# Mutating a minibinder against a YlxQ family protein

The target was a YlxQ family RNA-binding protein from Bacillales, or possibly one domain of it.

Target sequence: MKVGREKWISLLGLAARARELVSGEELVINDIRRKNVYLVLISADASAATAKKIQDKCQHYDIPYKVGADRFVLGSAIGKAERVVIGVKSKGFAGKISDLMDQ

Its binding site combined helical residues S10, L11, L14, R17, A18, K91, G92, F93, K96 and L100 with loop residues E20, K89 and S90.

The 90-residue starting minibinder: GPGEATPAEAREFLNDALIAAHLGDEAELRRLVRQARRDRAYRRVLRDALEAWRRDPARSPFGFLQRQPPEVRRGFAEFFEEALRLLLAQ

Co-folded model of the target and the binder:
């Protein structure tokens, strides 16, 4: 694993424990509309339809998004079985996760 | 009032400290302490968080750390000790 991948997944887990995440398609879309999220994560194995729906919402509301890890890795990081869509509600967590994903 | 951080600003300042401690980013931790020294609003946020942690770690904004591995808890203890030392050196 690349060092950046381990760090951003670990940091995602910390964000979950700090209660700075929202997860699940409907809840994330609601928070995108309210501009309550600063980064949206989409699993690499999301269906094309789900990925497009979320990306279109992010673009419409000017919310950045990143694609990475599969749904089981994302779910496990935040204490769930699987997750396809996660929203980050903190600017600090969002910025650092995004930076680490770009490494 | 004047010189106070909003709840959102206080939360983000503490999140930045949490992130830096988690990643072992000593330079960022020192920057955050310097910010608190220069800005009374964040000095108060940091002081209140340290006092809450010391008095009742489970009820502080960092209470979830009680359930973290020892190395994570030690990282936060080191940050809090350094922050307190720097604030008291005034």
């Amino acid at each position: 694993m690349k060092v950046g991948r381990e760090k951003w997944i670990s940091l995602l887990g910390l964000a979950a424990r700090a209660r700075e995440l929202v997860s699940g398609e409907e809840l994330v879309i609601n928070d995108i509309r309210r501009k309550n999220v600063y980064l949206v994560l989409i699993s690499a194995d999301a269906s094309a339809a789900t990925a497009k729906k979320i990306q279109d919402k992010c673009q419409h509301y000017d919310i950045p998004y990143k694609v990475g890890a599969d749904r089981f890795v994302l779910g496990s990081a935040i204490g769930k079985a699987e997750r396809v869509v996660i929203g980050v509600k903190s600017k600090g967590f969002a910025g650092k996760i995004s930076d680490l994903m770009d490494q | 009032g004047p010189g106070e951080a909003t709840p959102a600003e206080a939360r983000e300042f503490l999140n930045d400290a949490l992130i830096a401690a988690h990643l072992g980013d000593e330079a960022e931790l020192r920057r955050l302490v310097r910010q608190a020294r220069r800005d009374r609003a964040y000095r108060r946020v940091l002081r209140d968080a340290l006092e809450a942690w010391r008095r009742d770690p489970a009820r502080s904004p960092f209470g979830f750390l009680q359930r973290q591995p020892p190395e994570v808890r030690r990282g936060f203890a080191e940050f809090f000790e350094e922050a307190l030392r720097l604030l008291l050196a005034q």

All binding verdicts came from predicted interfaces, so structures and outcomes alike were computed, not measured. Each candidate was built on the current lead, meaning the best design up to that point.

## Candidate 1: I19A

Binder I19, in helix 1, rested against target L11, G92, F93 and K96. In the modelled complex, I19A was a strongly affinity-reducing change, and the starting design remained the current lead.

Alanine reached only target F93 and K96. New contacts elsewhere, including a salt bridge from binder D16 to target K96, apparently could not make up for the lost hydrophobic bulk.

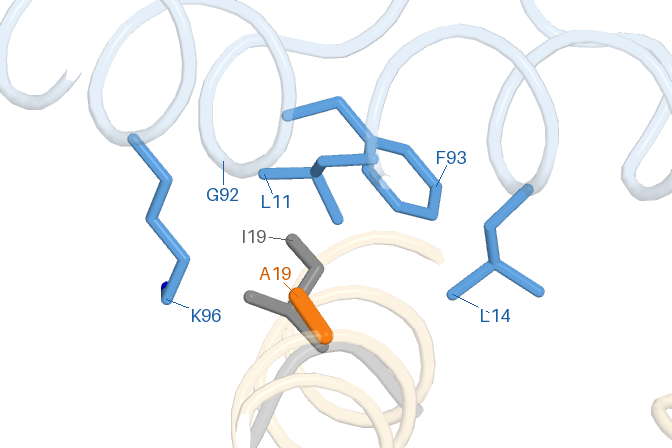
I19A, with the old side chain gray, the new one orange, and target L11, L14, G92, F93 and K96 blue. Throughout, dashed lines are the polar contacts of just the one model drawn; the text goes by what most predictions agree on, which may be fewer bonds.

## Candidate 2: R11E

Binder R11, in helix 1, formed a salt bridge with target E20. With R11E applied, predicted binding was reduced, so arginine stayed.

The glutamate still lay against target E20, which probably turned an attraction into a repulsion between negative charges.

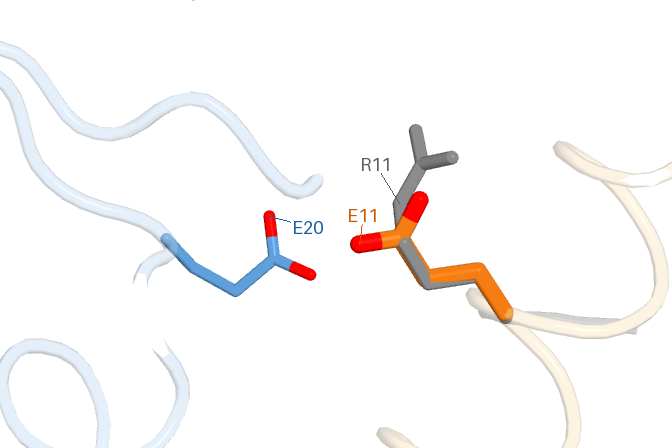
R11E beside target E20.

## Candidate 3: D25W

Binder D25 sat in a loop without consistent target contact. Introducing D25W lowered predicted binding, and the mutation was dropped.

Tryptophan gained a contact with target K96, so the contacts alone did not explain the decline.

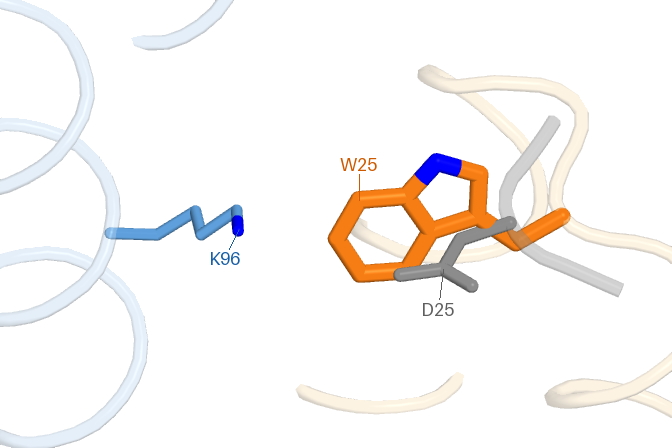
D25W beside target K96.

## Candidate 4: L18M

Binder L18, in helix 1, only grazed target L14. L18M was a roughly affinity-neutral change in the prediction and was not kept.

Methionine brushed target L14 and A18. Trading one loosely engaged hydrophobic side chain for another probably changed little.

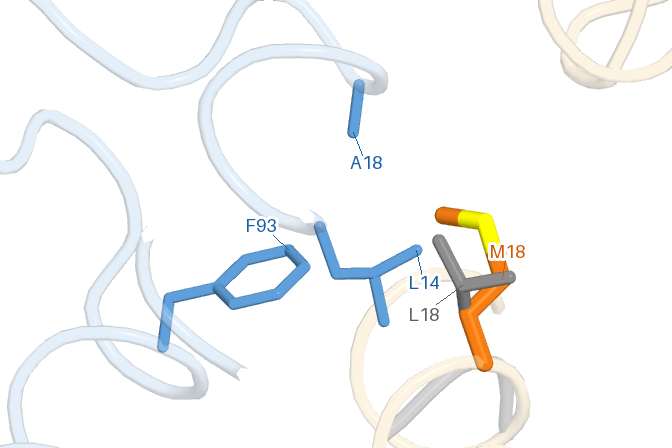
L18M with target L14, A18 and F93.

## Candidate 5: D16T, I19Y, F64W

In binder helix 1, D16 skimmed target G92, while I19 contacted target L11, G92, F93 and K96. In helix 4, F64 leaned on target L14. With all three mutations applied, computed binding was reduced, and the current lead stood.

Threonine lost its contact, tyrosine kept isoleucine's partners, and tryptophan added target R17. The larger rings may have fitted less comfortably, but no single mutation could be blamed.

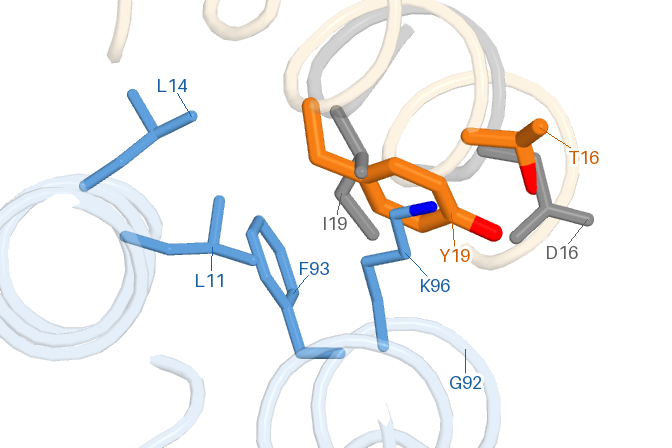
I19Y and D16T with target L11, L14, G92, F93 and K96.

## Candidate 6: E12M

Binder E12, in helix 1, lay against target S90 and K91, hydrogen bonding to S90 and the backbone of K91 and G92. Introducing E12M lowered modelled binding, so glutamate stayed.

Methionine made no lasting contact. Backbone NH groups near a helix start suit a carboxylate, and a nonpolar side chain presumably could not stand in for it.

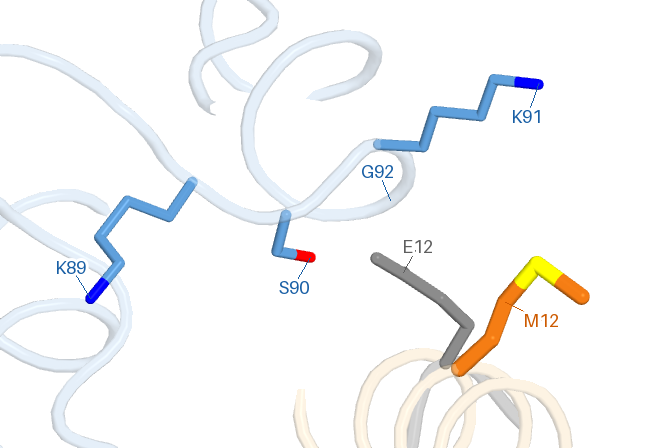
E12M with target K89, S90, K91 and G92.

## Candidate 7: H22W

Binder H22, in helix 1, hydrogen bonded to target S10 and touched target L14. In the predicted complex, H22W was an affinity-enhancing change, and this candidate became the current lead.

Tryptophan spread across target S10, L11 and L14. Better coverage of the leucines plausibly outweighed the hydrogen bond, which was absent from this model.

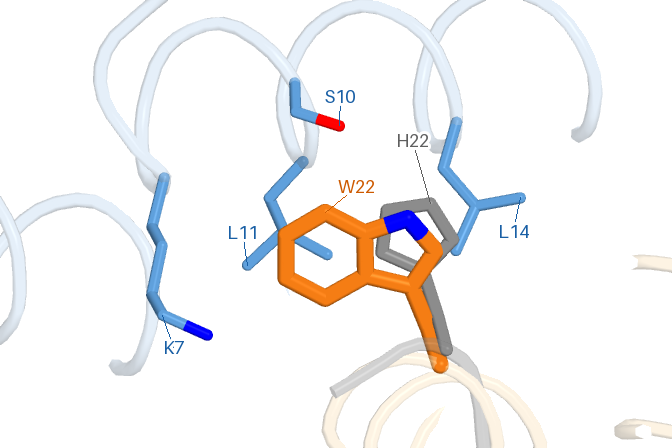
H22W with target K7, S10, L11 and L14.

## Candidate 8: I19S

Binder I19 still nestled among target L11, G92, F93 and K96. With I19S applied, predicted binding was reduced, so isoleucine was retained.

Like alanine, serine lost target L11 and G92. It hydrogen bonded to target K96, which also gained salt bridges from binder D16 and E28, but these polar contacts seemed a poor trade for hydrophobic packing.

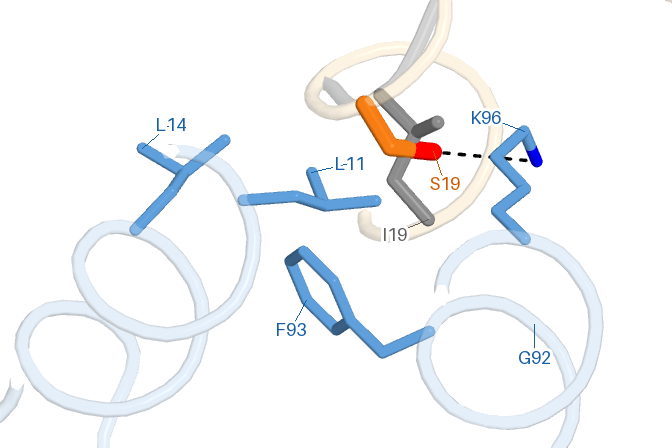
I19S with target L11, L14, G92, F93 and K96.

## Candidate 9: A17F, W22Y, P70A

Binder W22 covered target S10, L11 and L14, whereas binder A17 (helix 1) and P70 (helix 5) had no regular target partners. Introducing the three mutations left predicted binding about the same, and none was carried forward.

Tyrosine kept tryptophan's partners, suggesting that another aromatic ring could serve here. The other mutated positions stayed off the interface, while binder F64 lost touch with target R17 and A18.

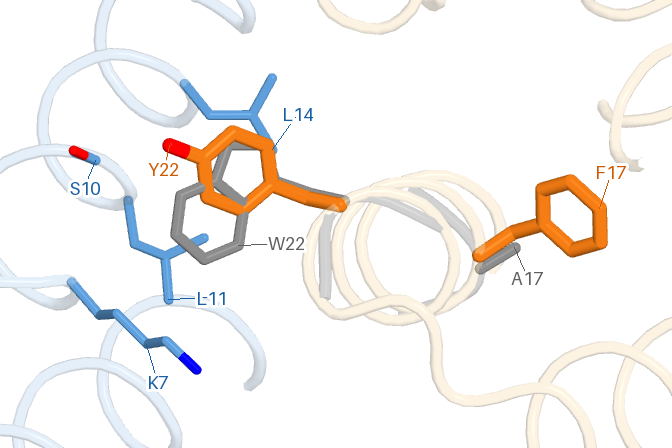
W22Y and A17F with target K7, S10, L11 and L14.

## Candidate 10: A10V, A17L, D25P

Binder A10 and A17 in helix 1, like D25 in the loop, made no consistent target contact. Together, the mutations were predicted to enhance affinity, and all three entered the current lead.

None of the new residues engaged the target, but binder R11 gained a hydrogen bond to the backbone of target K89, and binder F76 reached target L14. Altered internal packing or a stiffer loop may have positioned the binding face better, though no mutation was tested alone.

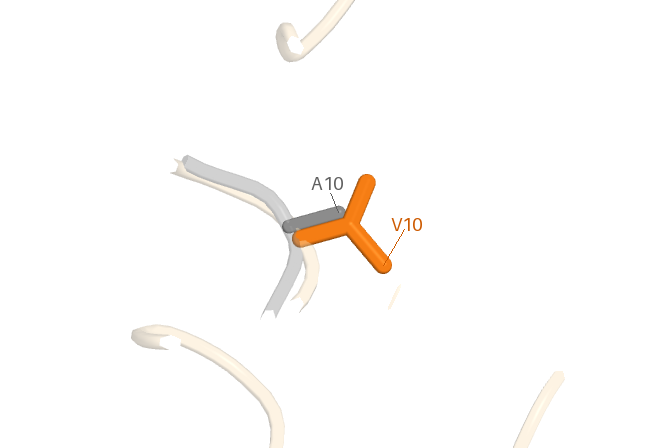
A10V, with no target residue near enough to be drawn.

## Candidate 11: R11E, I19V, R43Q

Binder R11 held target E20 and the K89 backbone, and binder I19 met target L11, G92, F93 and K96. Binder R43, in helix 3, had no regular target partner. With these mutations applied, predicted binding was greatly reduced, leaving the current lead in place.

The variant could not be placed reliably on the target, so its contacts were unknown. R11E had been unfavorable alone, and the smaller valine may have compounded that.

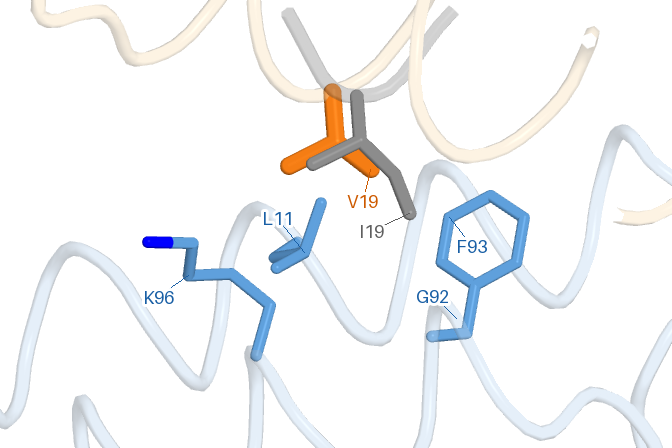
I19V overlaid on the earlier design's pose, with target L11, G92, F93 and K96.

## Candidate 12: N15S, L18D, E28A

Binder N15, in helix 1, hydrogen bonded to target E20 and S90 and rested on F93. Binder L18 grazed target L14 and A18, and binder E28, in helix 2, brushed target K96. Introducing this set sharply lowered computed binding, and it was discarded.

No trustworthy binding geometry emerged. Serine may have been too short for asparagine's hydrogen bonds, and aspartate would have put a charge beside a nonpolar surface.

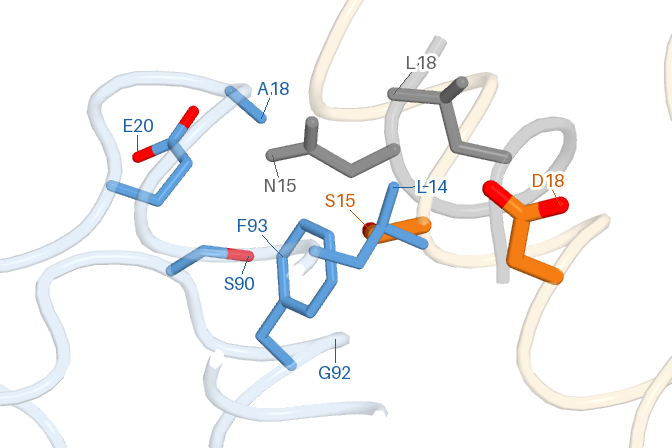
N15S and L18D overlaid on the earlier design's pose, with target L14, A18, E20, S90 and F93.

## Candidate 13: N15L, W22Y, Q68D

Binder N15 bridged target E20 and S90. Binder W22 covered target S10, L11 and L14, by now also hydrogen bonding to S10, and binder loop residue Q68 hydrogen bonded to target R17. In the modelled complex, the combination was strongly affinity-reducing and was not kept.

Leucine and tyrosine preserved the packing but lost the hydrogen bonds, while aspartate formed a salt bridge with target R17. Binder R11 also let go of target K89. Since W22Y had been tolerated in candidate 9, N15L was a plausible but unproven cause.

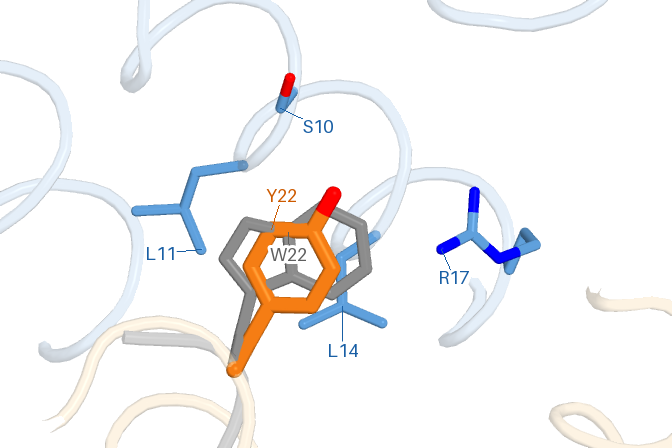
W22Y with target S10, L11, L14 and R17.

## Candidate 14: L18I, W22H, R67E

Binder L18 lightly touched target L14 and A18, binder W22 engaged target S10, L11 and L14, and binder R67 in helix 4 had no lasting target contact. With these mutations applied, predicted binding was roughly maintained, and the current lead stayed.

Histidine matched tryptophan's contacts, including the hydrogen bond, and isoleucine settled against target L14 and F93, although binder F76 lost target L14. Isoleucine may have offset the smaller ring, or tryptophan may have mattered less in this background.

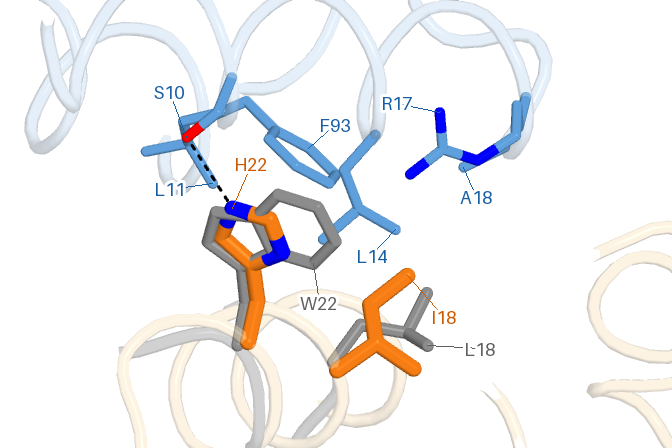
W22H and L18I with target S10, L11, L14, A18 and F93.

## Candidate 15: P7E, N15L, G63A

Binder P7 (helix 1) and G63 (helix 4) lacked regular target partners, while N15 contacted target E20, S90 and F93. Introducing the trio greatly lowered predicted binding, so it was rejected.

The complex was too uncertain for contacts to be read. A second steep decline involving N15L pointed to asparagine's hydrogen bonds, although replacing proline and glycine could also have affected the backbone.

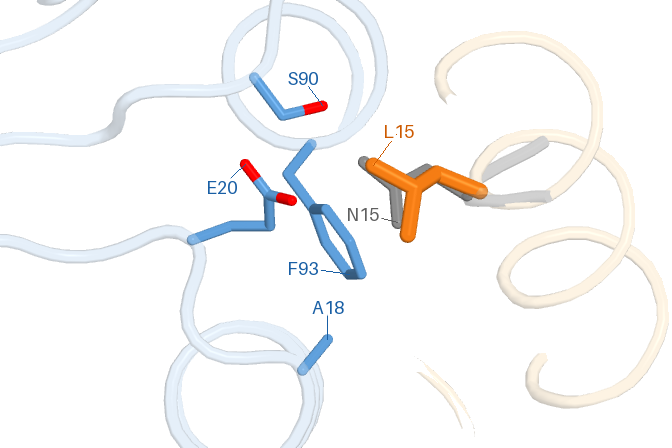
N15L overlaid on the earlier design's pose, with target A18, E20, S90 and F93.

## Candidate 16: E12Q, I19F, W22E

Binder E12 gripped target S90 through G92, binder I19 met target L11, G92, F93 and K96, and binder W22 covered target S10, L11 and L14. With all three mutated, computed binding was greatly reduced, and the current lead held.

The prediction gave no dependable arrangement. A lost charge at binder position 12, crowding at 19 and a carboxylate facing leucines at 22 could each have contributed.

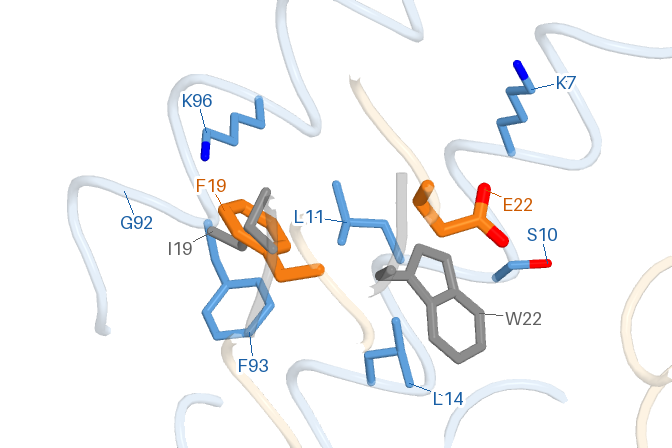
I19F and W22E overlaid on the earlier design's pose, with target S10, L11, L14, G92, F93 and K96.

## The final design and what the target wants

The best design was candidate 10, which carried A10V, A17L, H22W and D25P. It had a confidently modelled interface and was predicted to bind far better than the start.

Final sequence: GPGEATPAEVREFLNDLLIAAWLGPEAELRRLVRQARRDRAYRRVLRDALEAWRRDPARSPFGFLQRQPPEVRRGFAEFFEEALRLLLAQ

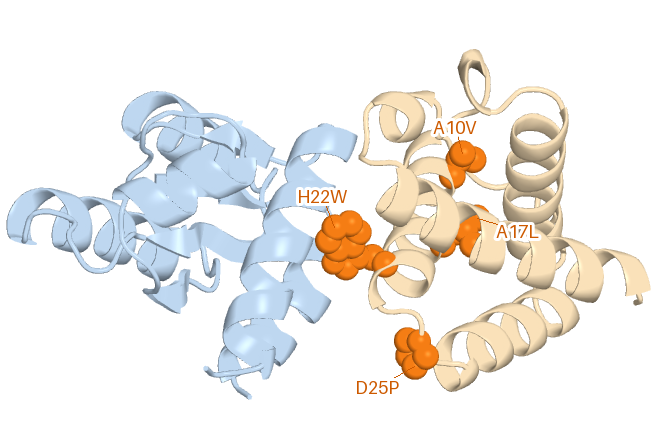
The whole final complex, with the target pale blue, the binder pale orange, and side chains differing from the start as orange spheres.

The predictions favored an interface carried by binder helix 1. Its polar end called for arginine at 11 opposite target E20, glutamate at 12 for target S90 through G92, and probably asparagine at 15 to link target E20 and S90.

Further along, they favored isoleucine at 19 against target L11 and F93, and a ring at 22 over target S10, L11 and L14. Tryptophan beat histidine in the only direct comparison, though tyrosine and histidine were each tolerated in one combination. Binder L23 added contact with target K96, while binder F64, Q68 and F76 gathered around target L14, R17 and A18. V10, L17 and P25 in the binder seemed to help indirectly, as a group.

The predictions disfavored a negative charge at binder position 11, methionine at 12, small side chains at 19 and tryptophan at 25. Replacing N15, putting an aromatic ring at 19, or placing an acid at 18 or 22 also looked best avoided, although that evidence came only from combined mutations.